# Side-chain changes in an antibody Fv directed at PpsA

The target is phthiocerol/phenolphthiocerol synthesis polyketide synthase type I PpsA.

Target sequence, possibly a single domain of the protein: MAKNISAEEAQKWLIEEIAQRVGVAPSEVPADQYFDELDLDSTQALIIAGEMESWLGFELGTTALWYHPTIEALAAHIAEESQKHTAAA

Starting Fv sequence: VH: QVQLVQSGAEVKKPGASVKVSCKASGYIRWMTLFNWMRQAPGQGLEWMGWILTLGIDTKYADKFQGRVTFTLDTSISTAYMELSRLRSDDTAVYYCARLDGPDPPQPFYWGQGTLVTVSS VL: DVVMTQSPLSLPVTLGQPASISCRSSQSLLNSSGLTYLHWYLQKPGQSPQLLIYKGSNRASGVPDRFSGSGSGTDFTLKISRVEAEDVGVYYCMQMSQLVFTFGQGTKLEIK

Structure prediction before any mutation:
Amino acid sequence: MAKNISAEEAQKWLIEEIAQRVGVAPSEVPADQYFDELDLDSTQALIIAGEMESWLGFELGTTALWYHPTIEALAAHIAEESQKHTAAA
Amino acid sequence: QVQLVQSGAEVKKPGASVKVSCKASGYIRWMTLFNWMRQAPGQGLEWMGWILTLGIDTKYADKFQGRVTFTLDTSISTAYMELSRLRSDDTAVYYCARLDGPDPPQPFYWGQGTLVTVSS
Amino acid sequence: DVVMTQSPLSLPVTLGQPASISCRSSQSLLNSSGLTYLHWYLQKPGQSPQLLIYKGSNRASGVPDRFSGSGSGTDFTLKISRVEAEDVGVYYCMQMSQLVFTFGQGTKLEIK
């Protein structure tokens, strides 16, 4: 079941998940920096993406991360996609 | 500053295959995308597709679907493009380009090009 | 599929005069994030293409301010305020919406 979430909700989820894995406070996670410049490796990134897709109830795919390569860009994309997926239901 | 070095020129007969290599200097980031284009003599640039390091994902332009294969060897920072069932109109300079994001100032660079000539 | 159409295809220009190149897409290039991934490249004779303008209007590093890009939606323009000899080459617009890359046909700029 797809969720309809705001960009603010998506950004909060991403910051909290990344902060936990990197071991920093959420306030220390830059939302405007490319994902592979954060202290994540590719395995962690795929796990986070899979957990996020499970939470959302729809797929984003790896090209979404490339095209929206920061937390704030991806969060905005997620908000738009969640609206589409819930409207189609 | 040279970032991508492609393999040398090739001459092929119709029906053969060609494999062009594209070696990146330095470390490939896990979000790096290698784009492939070609340019026939006196013609414009034509997109062939890309390979993305994350998940080893690929996309092929419709024109080349079924004839082109992209591969990646991350241990030597090298992307490959193989084009099969060559025809004379496949004669072109083939380019790779590295994109580490959709916007500057993130690195994106073009290789020097590889001339592939298909003649009987 | 997005089709990119450039005009003119051949552009002879007198040194010191302005030049203008048009690029039109078959569909709007405005993406879901409000951004437009329309780029301009120059391919000088014997060289690989080099980025001039990204996202419609932003000059790439090292590009002289006589180059400017403008436009929105489907209509885009590259302008050179005063053409210099080093500007000779083929200019391409390129779009990368939805990670599908499409080039215009190219505009060959020559000094007449």

Every structure and outcome described here comes from computation, and none from measurement.

## Trial 1: H:Leu52 to Phe

The first change is H:Leu52 to Phe, in CDR-H2. (Numbering is sequential along each chain; H: and L: mark the antibody's heavy and light chains, and target residues have no prefix.) The leucine rests against Thr62 and Trp66, both in a helical part of the target.

It would seem that the change leaves predicted affinity for the target higher, and this design becomes the reference, on which the next change is made and judged. Phenylalanine touches the same residues, while H:Met31 loses its packing against Trp66. With no new partner to explain the gain, the likely reason is that a broad aromatic ring fits this surface more fully.

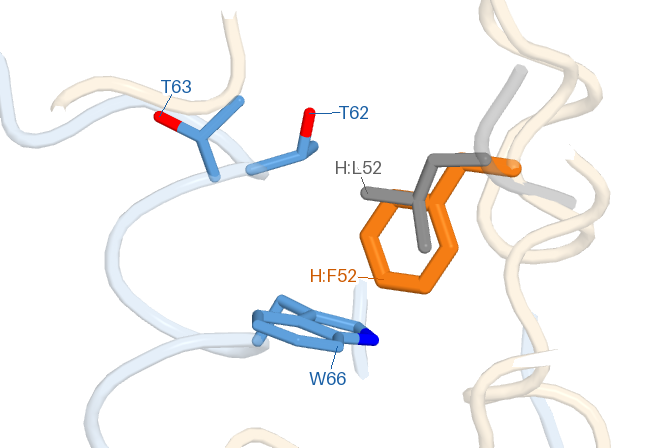
H:Leu52 to Phe, with the old side chain in gray, the new one in orange, and the target's Thr62, Thr63 and Trp66 in blue. Throughout, dashed lines are the polar contacts of just the one model drawn; only those that persist from model to model count as bonds in the text.

## Trial 2: H:Gly55 to Asp

H:Gly55 to Asp adds a side chain at a CDR-H2 position that only grazes Leu46. With this change, predicted binding improves, and the aspartate joins the reference.

H:Asp55 lies against Thr62 and forms a hydrogen bond to it, as H:Asp57 gives up its own. H:Leu54 loses contact with Leu65. Farther away, hydrogen bonds appear between the H:Asp103 backbone and Tyr34, and between L:Tyr37 and the Tyr67 backbone. A carboxylate is a good acceptor for a threonine hydroxyl, and position 55 may present it better than position 57, although the distant bonds could also contribute.

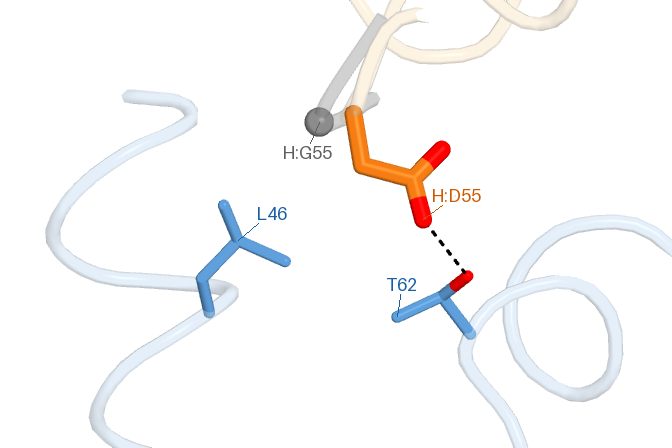
H:Gly55 to Asp, beside the target's Leu46 and Thr62.

## Trial 3: H:Trp30 to Arg

H:Trp30 to Arg replaces a CDR-H1 residue that spreads across Phe35, Asp36, Leu40 and Asp41 in a target loop and reaches the helical Ser42 and Ala45. It also forms a hydrogen bond to the Leu40 backbone.

Computationally, the Fv carrying arginine binds less favorably than the reference, so tryptophan stays. Arginine makes a salt bridge with Asp36 and hydrogen bonds to the backbones of Phe35, Asp36 and Leu40. However, packing against Phe35, Leu40 and Ala45 disappears, as do the H:Arg29 salt bridge to Glu37 and the contacts of H:Met31 with Pro69 and H:Leu54 with Thr62. The added polar bonds, which must compete with water, probably cannot repay the loss of the indole's close fit.

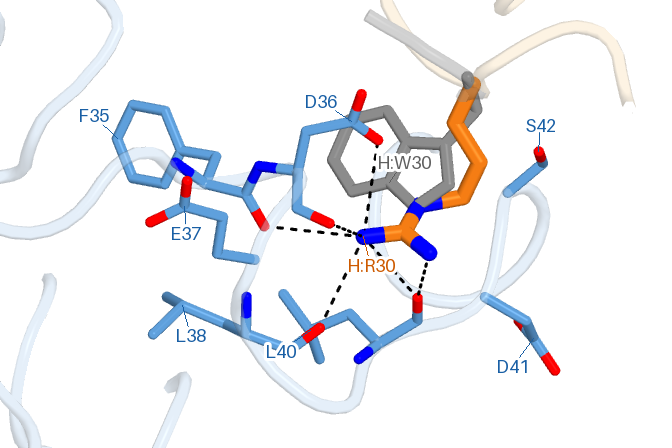
H:Trp30 to Arg, with target residues including Phe35, Asp36, Leu40, Asp41 and Ser42.

## Trial 4: H:Leu99 to Gln

H:Leu99 to Gln puts a polar group in CDR-H3, where leucine leans on Trp66 and bonds to it through its own backbone. The change appears to leave predicted affinity where it was, and the reference keeps leucine.

Glutamine preserves both interactions. Elsewhere in the loop, H:Gln106 meets Tyr34 while H:Asp103 loses its hydrogen bond to that residue. The tolerance may arise because the backbone bond needs no particular side chain, and glutamine's methylene groups can supply similar packing.

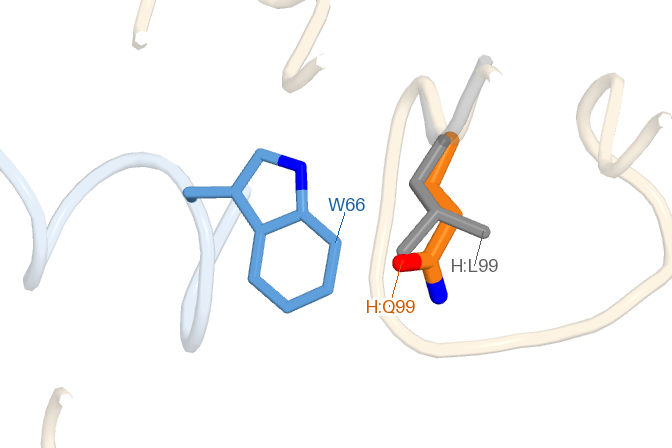
H:Leu99 to Gln, next to the target's Trp66.

## Trial 5: H:Gly101 to Phe

H:Gly101 to Phe places a large ring at a CDR-H3 position that has only glancing contact with Tyr34 and Trp66. With this change, modelled binding weakens, and glycine is retained.

The ring settles against Tyr34, and the H:Asp100 backbone gains a hydrogen bond to Trp66. Meanwhile, H:Arg29 loses its salt bridge to Glu37, H:Met31 leaves Pro69, and H:Leu54 leaves Thr62. Making room for the ring plausibly shifts the other heavy-chain loops, at a cost greater than the local gain.

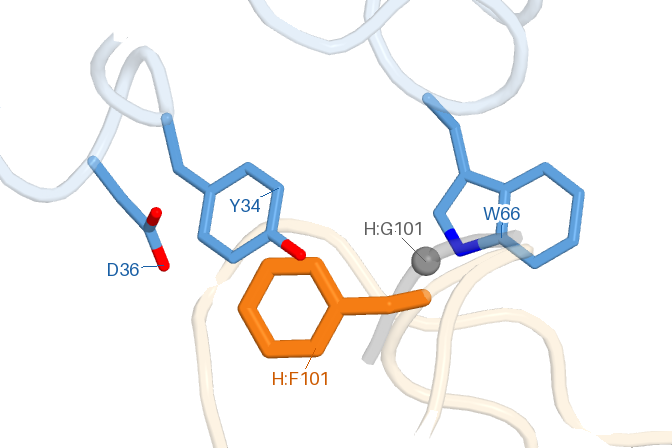
H:Gly101 to Phe, with the target's Tyr34, Asp36 and Trp66.

## Trial 6: H:Met31 to Leu

H:Met31 to Leu exchanges a flexible hydrophobic side chain in CDR-H1 for a shorter, branched one. Methionine touches Asp36, Leu65 and Pro69, and its backbone forms a hydrogen bond with Trp66.

In the computation, the leucine variant binds more favorably than the reference and takes its place. Leucine keeps the packing partners and adds Trp66, while its backbone now bonds to Asp36 instead. H:Arg29 also gains packing against Glu37. A compact aliphatic group seems to suit the patch formed by Leu65, Trp66 and Pro69, and it may surrender less freedom of movement on binding.

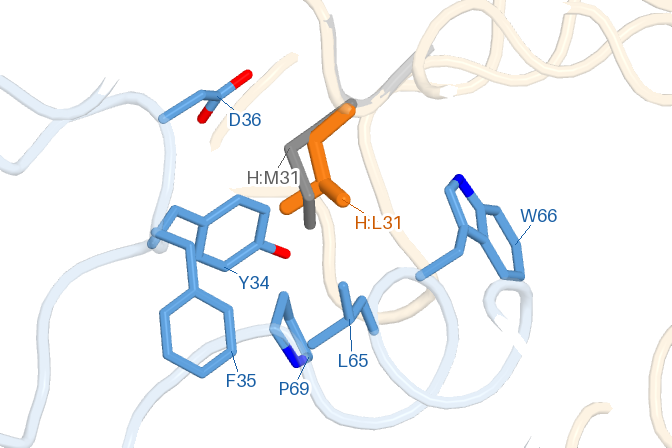
H:Met31 to Leu, among target residues including Asp36, Leu65, Trp66 and Pro69.

## Trial 7: H:Phe52 to Ala

H:Phe52 to Ala removes the CDR-H2 ring, which in the current reference covers Thr62, Thr63 and Trp66. It would seem that this leaves predicted affinity far lower, so phenylalanine remains.

Alanine makes no lasting contact with the target. H:Leu31 also loses its packing against Trp66 and Pro69, though its backbone gains a bond to Trp66 and L:Leu99 comes against that residue. Alanine, leucine and phenylalanine rank in order of size, which suggests that position 52 needs to fill space against the helix and may also help seat CDR-H1.

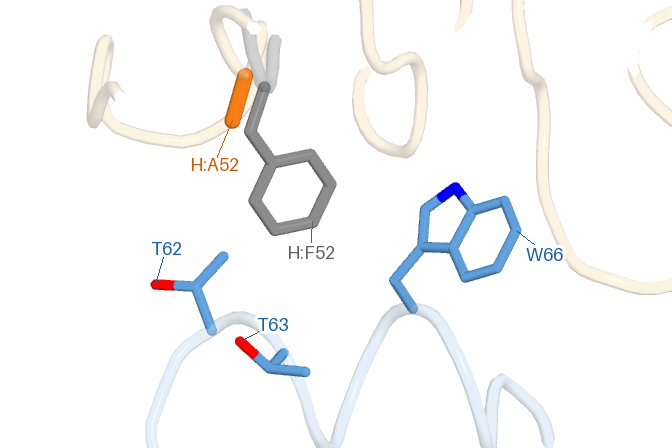
H:Phe52 to Ala, facing the target's Thr62, Thr63 and Trp66.

## Trial 8: L:Gln98 to Tyr

L:Gln98 to Tyr alters a CDR-L3 residue whose backbone forms a hydrogen bond with Tyr67. With this change, predicted binding holds steady, and the reference keeps glutamine.

The new tyrosine only brushes Tyr67, and the backbone bond is no longer seen. That bond apparently contributes little, and the ring finds no surface to cover.

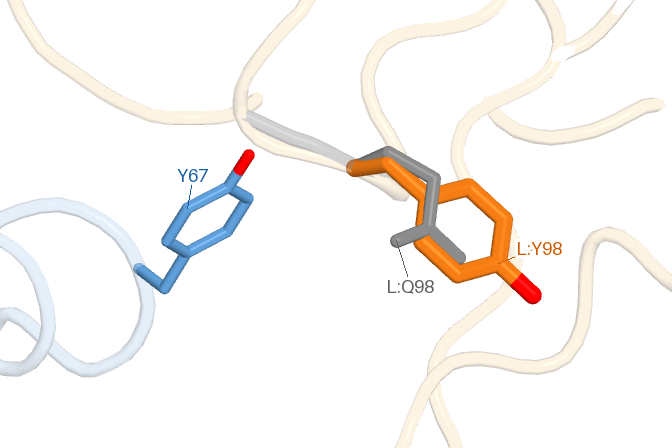
L:Gln98 to Tyr, near the target's Tyr67.

## Trial 9: H:Arg29 to Lys

H:Arg29 to Lys swaps one positive side chain for another in CDR-H1. Arginine lies along Asp36 and Glu37 and forms salt bridges with both.

Computationally, the Fv carrying lysine binds comparably to the reference, which stays as it is. Lysine keeps the salt bridges and the packing against Asp36, giving up only that against Glu37. This acidic stretch of loop probably responds more to charge than to the shape of the group bearing it.

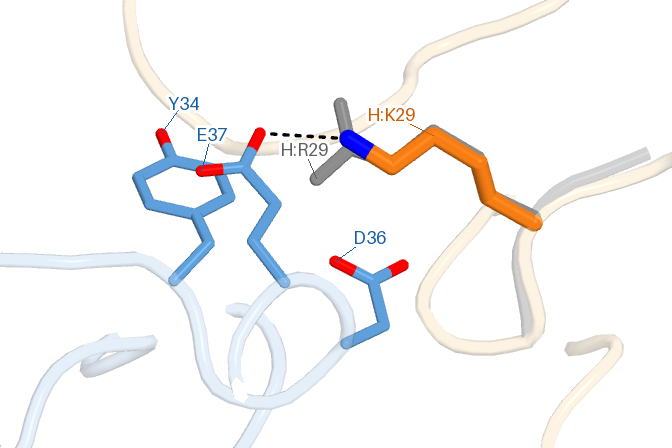
H:Arg29 to Lys, with the target's Tyr34, Asp36 and Glu37.

## Trial 10: H:Pro102 to Gly

H:Pro102 to Gly takes out a CDR-H3 ring that nestles against Trp66, Tyr67 and Pro69. The change appears to leave computed affinity lower, and it is not carried forward.

Glycine forms a backbone-to-backbone hydrogen bond with Trp66, and the H:Gly101 backbone bonds to Tyr34. The proline's packing is gone, however, along with the H:Trp50 contact to Thr63 and the L:Met96 backbone bond to Tyr67. Proline likely provides both nonpolar surface and a restrained loop shape, neither of which glycine can offer.

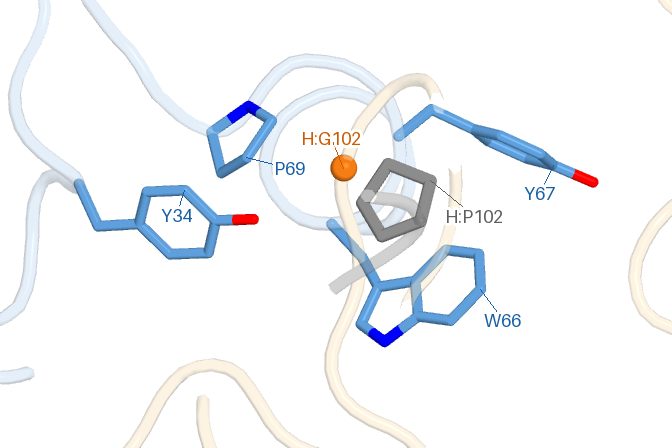
H:Pro102 to Gly, with the target's Tyr34, Trp66, Tyr67 and Pro69.

## Trial 11: H:Trp50 to Met

H:Trp50 to Met changes a CDR-H2 residue whose only target partner is Thr63. With methionine, binding is predicted to weaken, so the reference retains tryptophan.

Methionine does not reliably reach the target. H:Leu31 trades its contact with Trp66 for one with Phe35, and L:Leu99 gains interactions with Trp66 and Tyr67. The rigid indole may both span the distance to Thr63 and brace the surrounding loops.

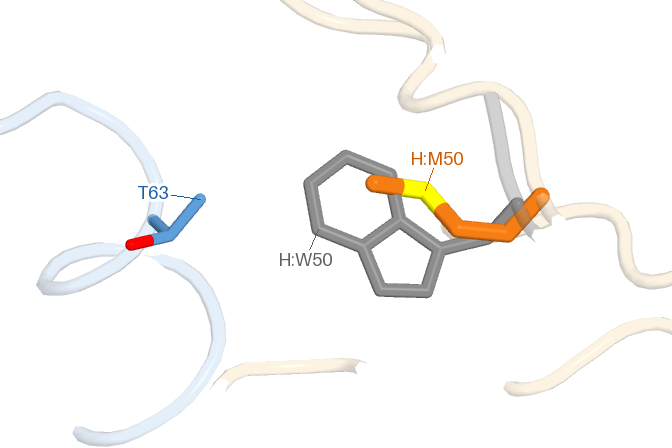
H:Trp50 to Met, opposite the target's Thr63.

## Trial 12: H:Leu31 to Tyr

H:Leu31 to Tyr enlarges the CDR-H1 residue that sits against Asp36, Leu65, Trp66 and Pro69 and bonds to Asp36 through its backbone. In the model, the tyrosine variant binds less favorably than the reference, and leucine stays.

Tyrosine forms hydrogen bonds with Asp36 and the Phe35 backbone. It touches Phe35, Asp36, Leu65 and Pro69, but not Trp66. Although H:Tyr27 now engages Asp36, H:Arg29 lets go of Glu37 and H:Pro102 parts from Pro69. Since methionine and leucine both fare better, the site probably prefers a medium aliphatic group, with the longer ring displacing its neighbors.

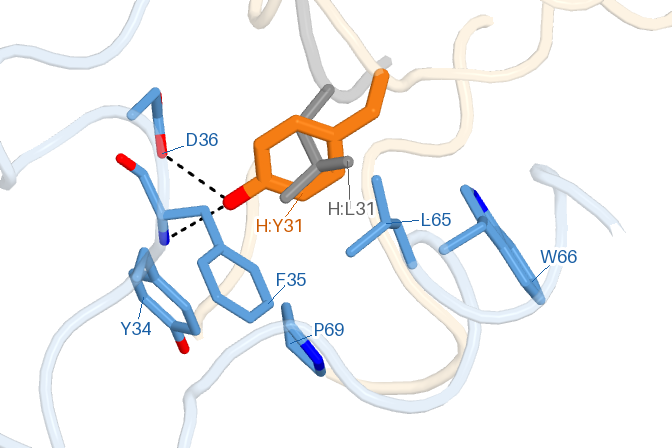
H:Leu31 to Tyr, among target residues including Phe35, Asp36, Leu65, Trp66 and Pro69.

## Trial 13: L:Gln98 to Leu

L:Gln98 to Leu puts an aliphatic side chain at the CDR-L3 position whose backbone bonds to Tyr67. It would seem that predicted affinity stays where it was, and the change is not adopted.

Leucine makes only marginal contact with Tyr67, while the neighboring L:Leu99 picks up a backbone hydrogen bond to it. The similar results for glutamine, tyrosine and leucine suggest that this side chain plays little part in recognition.

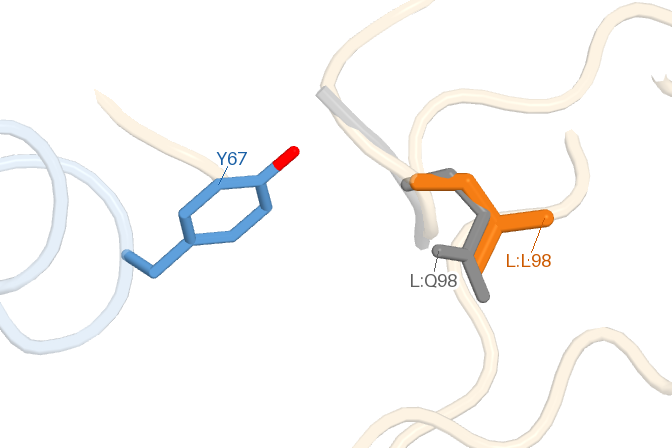
L:Gln98 to Leu, near the target's Tyr67.

## Trial 14: L:Phe101 to Trp

L:Phe101 to Trp enlarges a CDR-L3 ring that scarcely reaches Tyr67. With this change, computed binding holds steady, and phenylalanine remains in the reference.

Tryptophan contacts Trp66 and forms a hydrogen bond with Tyr67, while packing is lost between H:Arg29 and Glu37 and between H:Leu54 and Thr62. The light chain's gains may simply be offset by the heavy chain's losses.

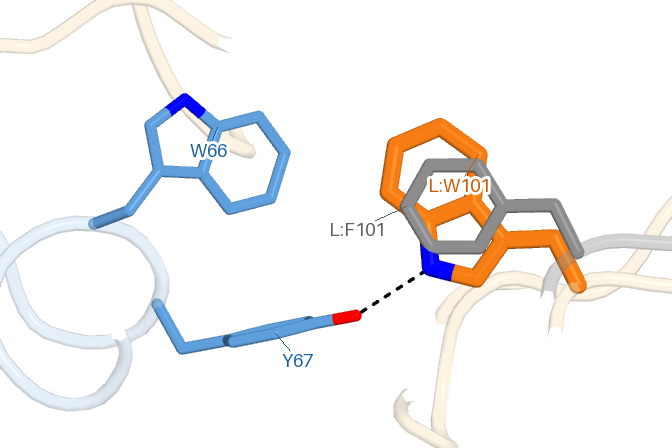
L:Phe101 to Trp, beside the target's Trp66 and Tyr67.

## Trial 15: H:Leu33 to Gln

H:Leu33 to Gln introduces an amide in CDR-H1, where leucine rests on Trp66. Computationally, the Fv carrying glutamine binds less favorably than the reference, so leucine is kept.

Glutamine still touches Trp66, but H:Leu31 shifts from Trp66 to Phe35. The contacts explain the result only in part. One possibility is that the amide sheds water here without finding a hydrogen-bond partner, a cost that the same substitution at H:Leu99 seems to escape.

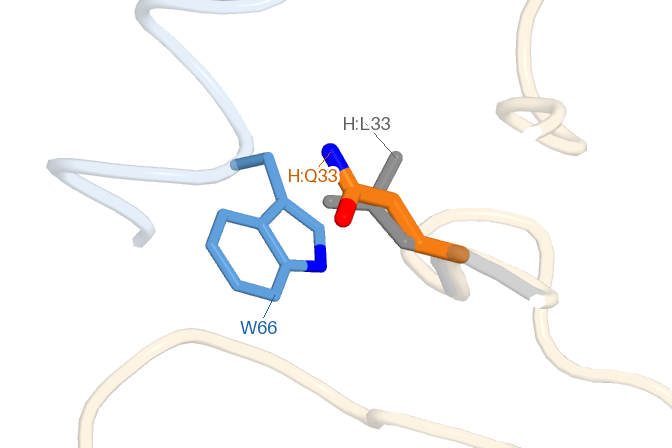
H:Leu33 to Gln, against the target's Trp66.

## The design with H:Phe52, H:Asp55 and H:Leu31

The best design overall is the reference established in trial 6, which combines H:Leu52 to Phe, H:Gly55 to Asp and H:Met31 to Leu. It is predicted to bind far better than the starting Fv, and its interface is modelled with confidence.

Final sequence: VH: QVQLVQSGAEVKKPGASVKVSCKASGYIRWLTLFNWMRQAPGQGLEWMGWIFTLDIDTKYADKFQGRVTFTLDTSISTAYMELSRLRSDDTAVYYCARLDGPDPPQPFYWGQGTLVTVSS VL: DVVMTQSPLSLPVTLGQPASISCRSSQSLLNSSGLTYLHWYLQKPGQSPQLLIYKGSNRASGVPDRFSGSGSGTDFTLKISRVEAEDVGVYYCMQMSQLVFTFGQGTKLEIK

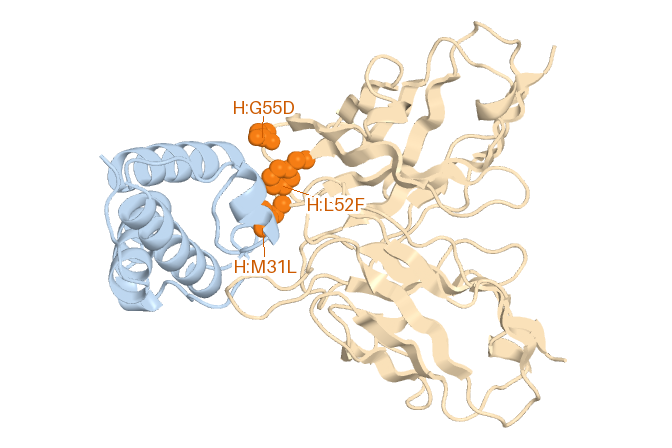
The whole final complex, with the target in pale blue, the Fv in pale orange, and the changed side chains H:Leu31, H:Phe52 and H:Asp55 as orange spheres.

## What this target wants from a binder

The predictions favor a close, largely nonpolar fit around Trp66 and the nearby Thr62, Thr63, Leu65, Tyr67 and Pro69. That means large aromatic side chains at H:50 and H:52, leucines at H:31 and H:33, and proline at H:102. Beside this patch, aspartate at H:55 supplies a hydrogen-bond partner for Thr62.

Along the target loop containing Asp36, they favor the broad ring of tryptophan at H:30. Either arginine or lysine serves at H:29, opposite Asp36 and Glu37. Positions H:99, L:98 and L:101 accept the substitutions tried without a predicted gain.

Above all, the predictions argue against cutting back the ring at H:52. They also disfavor methionine at H:50, aromatic bulk at H:31 or H:101, and a polar amide at H:33. Trading fitted surface for extra polar bonds, as arginine does at H:30 and glycine at H:102, is likewise expected to weaken binding.